Interviewer: The binder covers a face of beta strands and their flanking loops on the target, Abnormal spindle-like microcephaly-associated protein ASH domain-containing protein. The target sequence is: MSTTVTQNPVINQQGSAAIDSGQFATWNTANGSQSTLTITNSSRANTLSFTIAGVPGGVNCYDNGVAKPANGLFNVPPNSPSYSVVCNGDFLGAQVTISNITNVQNDATAEIQAQTTQG

The starting design is this 79-residue minibinder: SAEMRLRQKQMVDFVIAYFGARKEGGDLSKDEFMELYEKNFDDPAQRALAEAAVDRFNAGESSDDIVADMRAELERMNQ

Folding the sequences together gives this model.
């Protein structure tokens, strides 16, 4: 067991972070045409639930090609080495909050990779 | 200050996460959420606002209306 997971990590423009249930990361986004979050859920049994809040209007995010509302909720199945959320549109440098809201009795760590394509 | 406004935005976003989880059939209770909330945020006035927002949501109020009211109250606190 490790206590080194940062409760509220910050991702500046692009990078990685890990958050347990009830933690959030702040993503200081870059300008670009498309932003991608790649989530690893290594839990064998537990579905990971996370939100992306603070996404600017006009940006459309997709869960495996299925559109989700802006600031929507995403569910990552157990044993997901690479679950991608692709958001088309410019985040305009917004500060986006990525929250792991997985039920604490069924904890799952979100390993996040965040990236913006300049277009 | 910019730091204070960022913390307020993070607080609102965290409350929105609770609403999203509950709408998607999650079983995180109010008490469990408030415990997680308190690990992240320590301003008593903001906590009261967040707890009231959760109560309003669980009473069936529109999440959009709740969030708008929270943002308005935070703006009043900044003045």
């Amino acid at each position: 067991m490790s206590t080194t997971v940062t409760q509220n990590p910050v991702i500046n423009q692009q990078g990685s972070a890990a958050i347990d249930s009830g933690q959030f990361a702040t993503w200081n986004t870059a300008n670009g045409s498309q932003s991608t979050l790649t989530i690893t859920n290594s839990s064998r049994a537990n579905t990971l639930s996370f939100t992306i809040a603070g996404v600017p209007g006009g940006v459309n995010c997709y869960d495996n090609g299925v559109a989700k509302p802006a600031n929507g909720l995403f569910n990552v199945p157990p044993n997901s080495p690479s679950y991608s959320v692709v958001c088309n549109g410019d985040f305009l440098g917004a500060q986006v909050t990525i929250s792991n809201i997985t039920n604490v009795q069924n904890d799952a760590t979100a390993e996040i990779q965040a990236q913006t394509t300049q277009g | 200050s910019a730091e204070m406004r960022l913390r307020q935005k993070q607080m609102v976003d965290f409350v929105i996460a609770y609403f999203g989880a509950r709408k998607e059939g999650g079983d995180l209770s109010k008490d469990e959420f408030m415990e997680l909330y308190e690990k992240n945020f320590d301003d008593p006035a903001q906590r009261a606002l967040a707890e009231a927002a959760v109560d309003r949501f669980n009473a069936g109020e529109s999440s959009d209306d709740i969030v708008a009211d929270m943002r308005a109250e935070l703006e009043r606190m900044n003045q």

How are its variants compared?

Designer: Every structure and effect here comes from computational prediction, not measurement. Each trial makes a replacement in the parent, meaning the best design so far, and only an improvement is carried forward. The binder meets the target through its first two helices and nearby loops.

Interviewer: What would you expect from L to Q at position 28?

Designer: Expect weaker binding. In this binder loop, leucine only grazes the target's I101 and N103. Glutamine hydrogen-bonds to N103 and the I101 backbone, but those bonds may not repay the cost of taking its amide out of water.

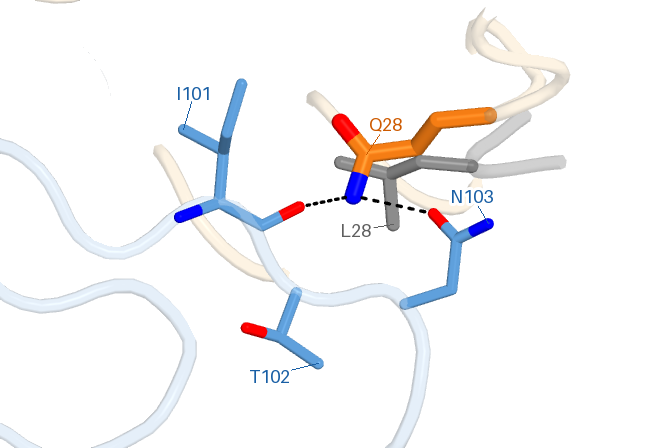
L to Q at position 28 beside target I101, T102 and N103, with the old side chain gray, the new one orange and target residues blue. These views use one predicted model apiece and draw its polar contacts as dashes; the text goes by what most predictions agree on, which may be fewer bonds.

Interviewer: How does F to A at position 14 affect the bound state?

Designer: It is predicted to be destabilised. From the first helix, phenylalanine rests against the target's G22, F24 and S99, whereas alanine hardly reaches that surface. The binder's Y37 picks up contacts there, apparently too little to replace the ring.

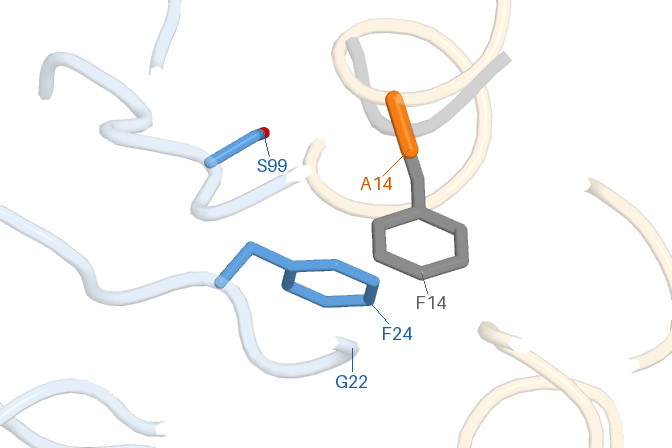
F to A at position 14, with target G22, F24 and S99.

Interviewer: If the parent acquires A to S at position 17, which way does binding move?

Designer: Upward, the prediction says, and this becomes the parent. Alanine in the first helix touches the target's T51 and I101. Serine keeps only T51, while the binder's E24 gains contact with target G72. A small hydroxyl may suit the polar threonine, though the contacts don't clearly explain the gain.

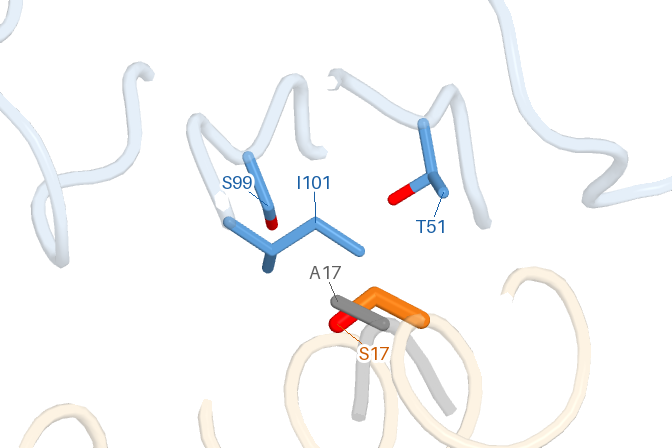
A to S at position 17, with target T51, S99 and I101.

Interviewer: What should I expect from S to L at position 17?

Designer: Expect much weaker binding. Serine sits against the target's T51, but with leucine the binder can no longer be placed reliably. I infer that there is too little room for a bulky side chain between helix and strand.

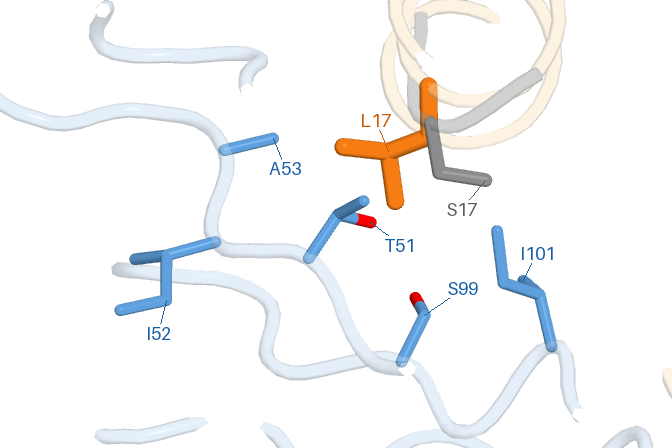
S to L at position 17, with target T51, A53, S99 and I101.

Interviewer: How would you characterise the impact of E to R at position 24?

Designer: The modelled complex is greatly destabilised. In the parent, this first-helix glutamate forms a salt bridge with the target's K68, hydrogen-bonds to the L73 backbone and lies against P69, G72 and L73. Arginine retains only the packing on L73, and its positive charge probably sits poorly near the lysine.

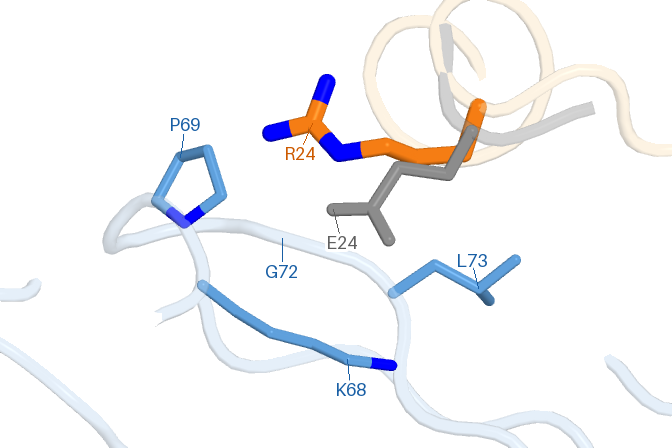
E to R at position 24, with target K68, P69, G72 and L73.

Interviewer: Where does binding go with E to L at position 24?

Designer: Sharply downward, by prediction. Leucine still touches the target's L73 but cannot form the salt bridge or the backbone hydrogen bond. Since a neutral residue also fares badly, charge repulsion is unlikely to be the whole story with arginine.

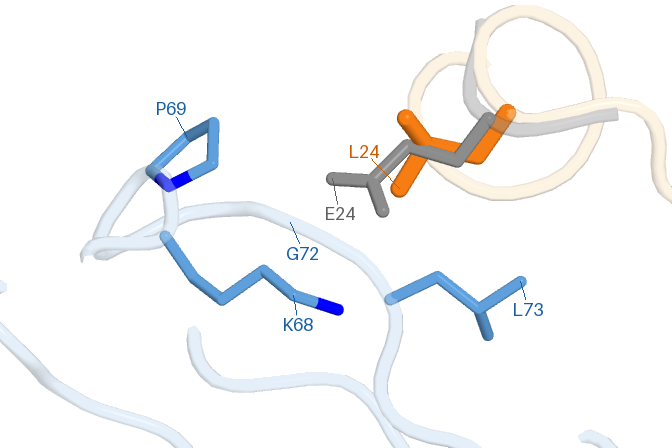
E to L at position 24, with target K68, P69, G72 and L73.

Interviewer: What would you expect of F to D at position 41?

Designer: Expect a large loss of binding. This loop phenylalanine leans on the target's F24, while aspartate finds no lasting contact. The binder's K9 also stops packing against target Q95. A small, charged group is presumably a poor partner for an aromatic ring.

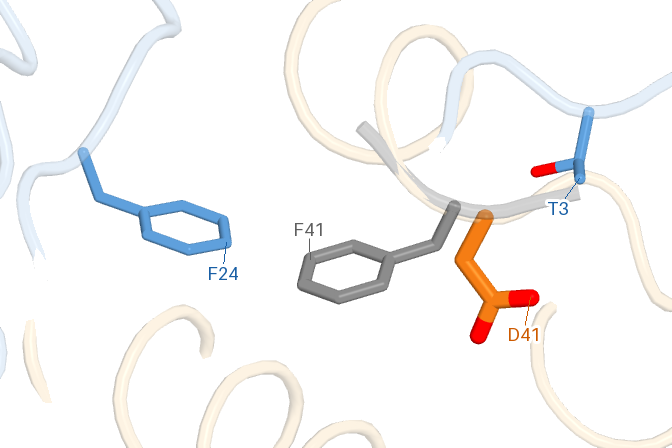
F to D at position 41, with target T3 and F24.

Interviewer: What does S to T at position 17 do to the bound state?

Designer: It is computed to be less stable. Threonine keeps the contact with the target's T51, adds a hydrogen bond to it and reaches S99 and I101, so contacts alone don't explain the loss. Its extra methyl may crowd a tight spot, which would agree with the leucine trial.

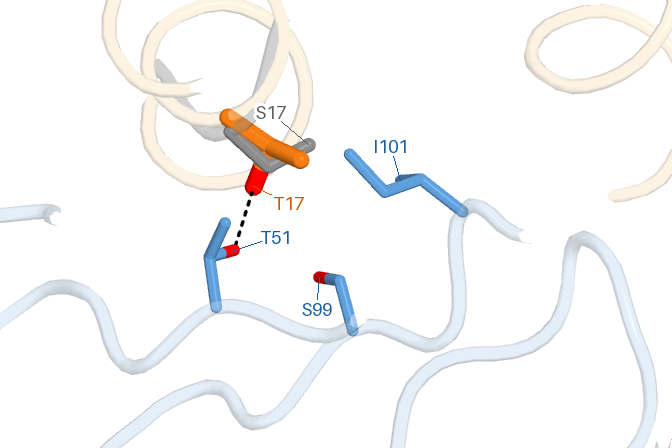
S to T at position 17, with target T51, S99 and I101.

Interviewer: Suppose the parent takes D to S at position 43. Which way does binding move?

Designer: Probably nowhere; predicted binding stays about flat. Neither residue at this loop position has a persistent contact with the target, so the charge seems to matter little. The parent keeps aspartate.

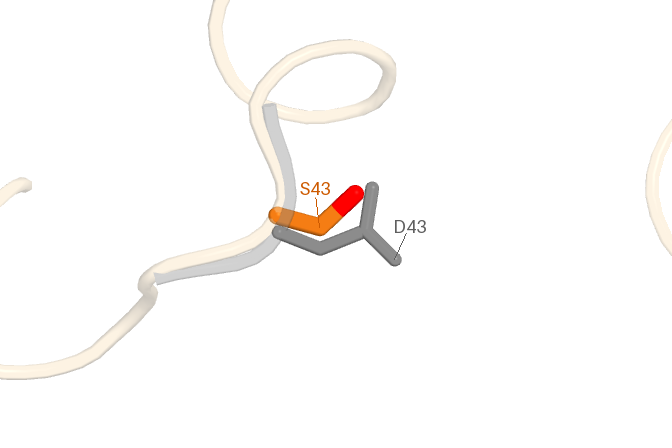
D to S at position 43, with no target residue near enough to draw.

Interviewer: What do you expect from G to Y at position 26?

Designer: Expect stronger binding, and tyrosine joins S17 in the parent. The loop glycine only brushes the target's L73. Tyrosine lies across S49, L73 and I101 and hydrogen-bonds to the backbones of I101 and N103. It plausibly suits a patch that mixes aliphatic side chains with exposed backbone. Elsewhere, the binder's S17 and E32 gain hydrogen bonds to target T51 and N103, respectively.

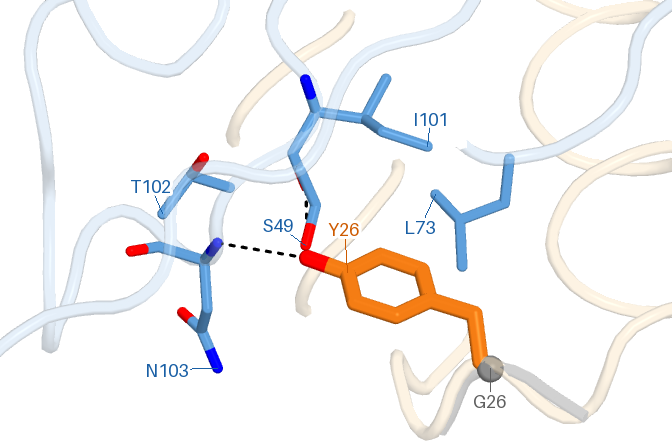
G to Y at position 26, with target S49, L73, I101 and N103.

Interviewer: How does the bound state respond to Y to L at position 26?

Designer: Its predicted stability is essentially unaltered, so tyrosine stays. Leucine touches only the target's I101 and loses the backbone hydrogen bonds, which suggests they are dispensable. New contacts, from binder F14 to target I101 and binder K39 to target Q105, may compensate.

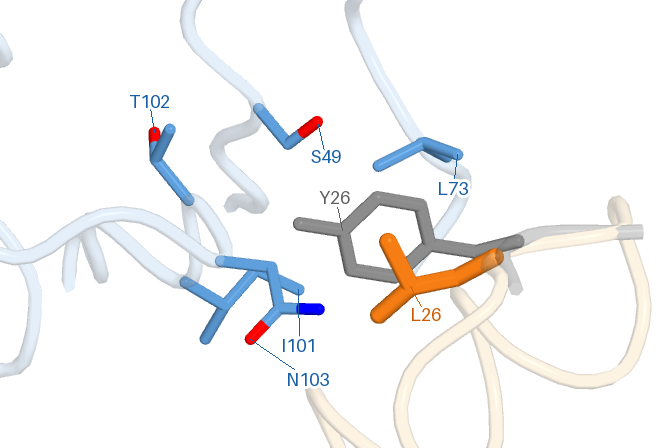
Y to L at position 26, with target S49, L73, I101 and N103.

Interviewer: In which direction would A to H at position 21 move binding?

Designer: Far downward, as modelled. This first-helix alanine sits against the target's L73, whereas histidine contacts I101. The binder's E24 loses its salt bridge to target K68, and binder S17 its hydrogen bond to target T51. The larger ring seems to unsettle its neighbours along the helix.

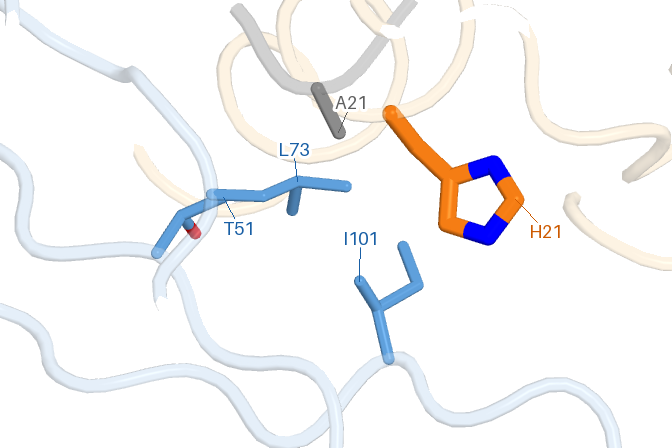
A to H at position 21, with target T51, L73 and I101.

Interviewer: What would you expect from E to L at position 24, now that the parent has Y26?

Designer: Again, expect much weaker binding. Leucine touches the target's G72 and L73 but gives up the K68 salt bridge, the P69 contact and the bond to the L73 backbone. The nearby tyrosine evidently cannot cover that loss.

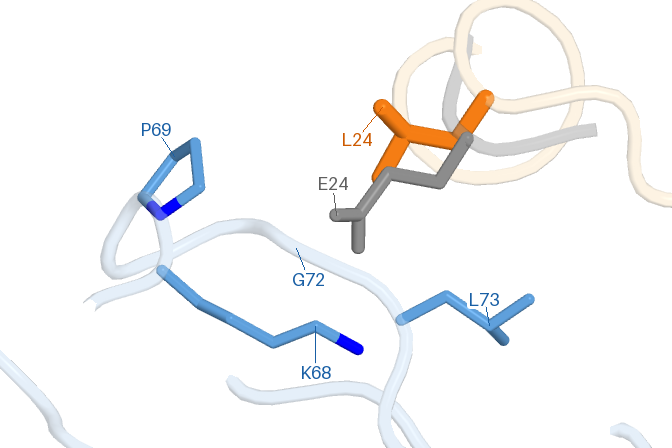
E to L at position 24 in the Y26 parent, with target K68, P69, G72 and L73.

Interviewer: What is the impact of N to M at position 40 on the complex?

Designer: It is strongly destabilised in the prediction. This second-helix asparagine hydrogen-bonds to the target's N8 and the G22 backbone while touching F24. Methionine lies along G22, Q23 and F24 without those bonds, and the binder's F14 loses contact with target G22 and F24. The longer side chain may be intruding on the phenylalanine's place.

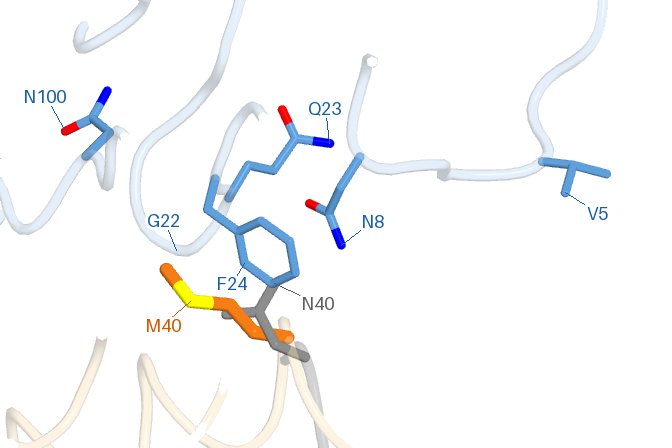
N to M at position 40, with target N8, G22, Q23 and F24.

Interviewer: If the parent acquires L to M at position 36, where does binding go?

Designer: Predicted binding rises, and the replacement is carried forward. From the second helix, leucine contacts the target's G22, I101 and V104. Methionine keeps these and adds N103, perhaps because its flexible, unbranched chain follows the surface better. The gain comes despite losses elsewhere, including the hydrogen bond from binder S17 to target T51.

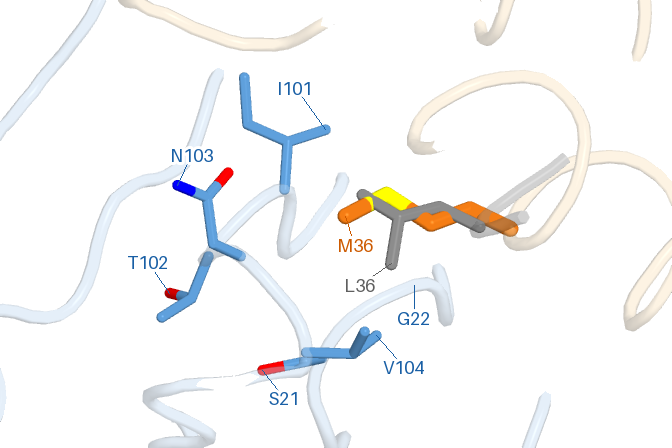
L to M at position 36, with target G22, I101, N103 and V104.

Interviewer: What should we expect from F to V at position 41?

Designer: Expect weaker binding. Valine does not hold the contact with the target's F24, and the binder's N40 loses its hydrogen bond to target N8. Taken with the aspartate trial, this suggests the position needs reach as well as hydrophobicity.

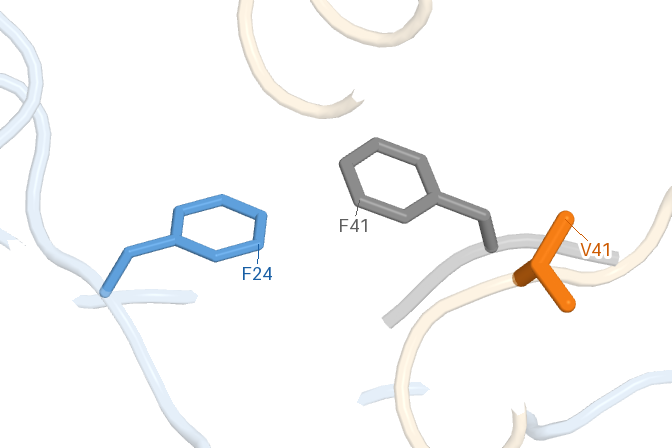
F to V at position 41, with target F24.

Interviewer: How would you characterise the bound state after F to T at position 14?

Designer: It is modelled as less stable. Threonine still touches the target's F24 but loses G22 and S99. As with alanine, a short side chain seems unable to span the strands that the ring covers.

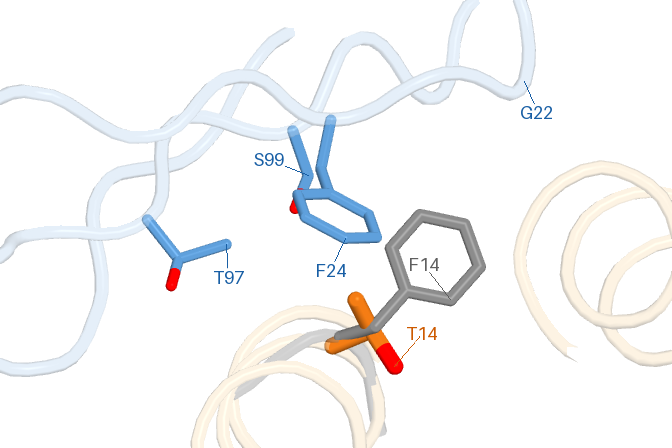
F to T at position 14, with target G22, F24, T97 and S99.

Interviewer: Which way does E to N at position 24 take binding?

Designer: Downward, by prediction. Asparagine keeps the packing against the target's L73 but loses the bond to its backbone, along with K68 and P69. Polarity alone looks insufficient; glutamate's length and negative charge probably both matter.

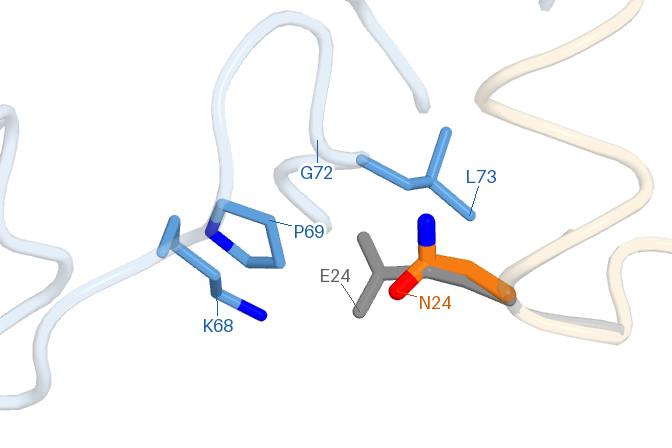
E to N at position 24, with target K68, P69, G72 and L73.

Interviewer: What would you expect from D to H at position 13?

Designer: Expect roughly unchanged binding, so aspartate stays. At this first-helix position, both residues rest on the target's A53 and T97 and hydrogen-bond to T97, while histidine also touches G54. Preserving that arrangement may matter more than the charge.

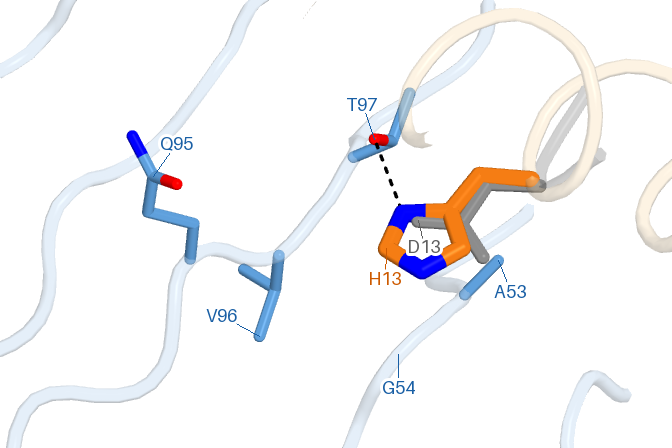
D to H at position 13, with target A53, G54, Q95 and T97.

Interviewer: Which design ranks best overall?

Designer: The one carrying A to S at position 17, G to Y at position 26 and L to M at position 36. It is predicted to bind far better than the start, with a confidently modelled interface. Its sequence is: SAEMRLRQKQMVDFVISYFGARKEGYDLSKDEFMEMYEKNFDDPAQRALAEAAVDRFNAGESSDDIVADMRAELERMNQ

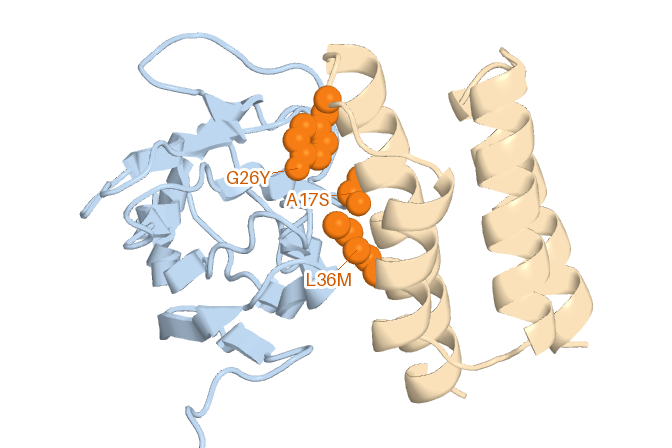
The whole final complex, with the target pale blue, the binder pale orange and side chains that differ from the start as orange spheres.

Interviewer: So what does this target want from a binder?

Designer: The predictions favor phenylalanines at binder positions 14 and 41 around the target's F24, with asparagine at 40 bonding to target N8 and the G22 backbone. They favor glutamate at 24 to meet the target's K68 and the L73 backbone. Around target I101, they prefer methionine to leucine at 36 and a sizeable side chain at 26, where tyrosine and leucine do about equally well.

Binder positions 17 and 21 do best small, with serine and alanine respectively, while 13 and 43 tolerate the replacements tried. The predictions argue against adding bulk at 17 or 21, shrinking either phenylalanine, or giving up the polar interactions at 24 and 40. They also caution against trusting extra hydrogen bonds alone, since glutamine at 28 and threonine at 17 both add them and still rank lower.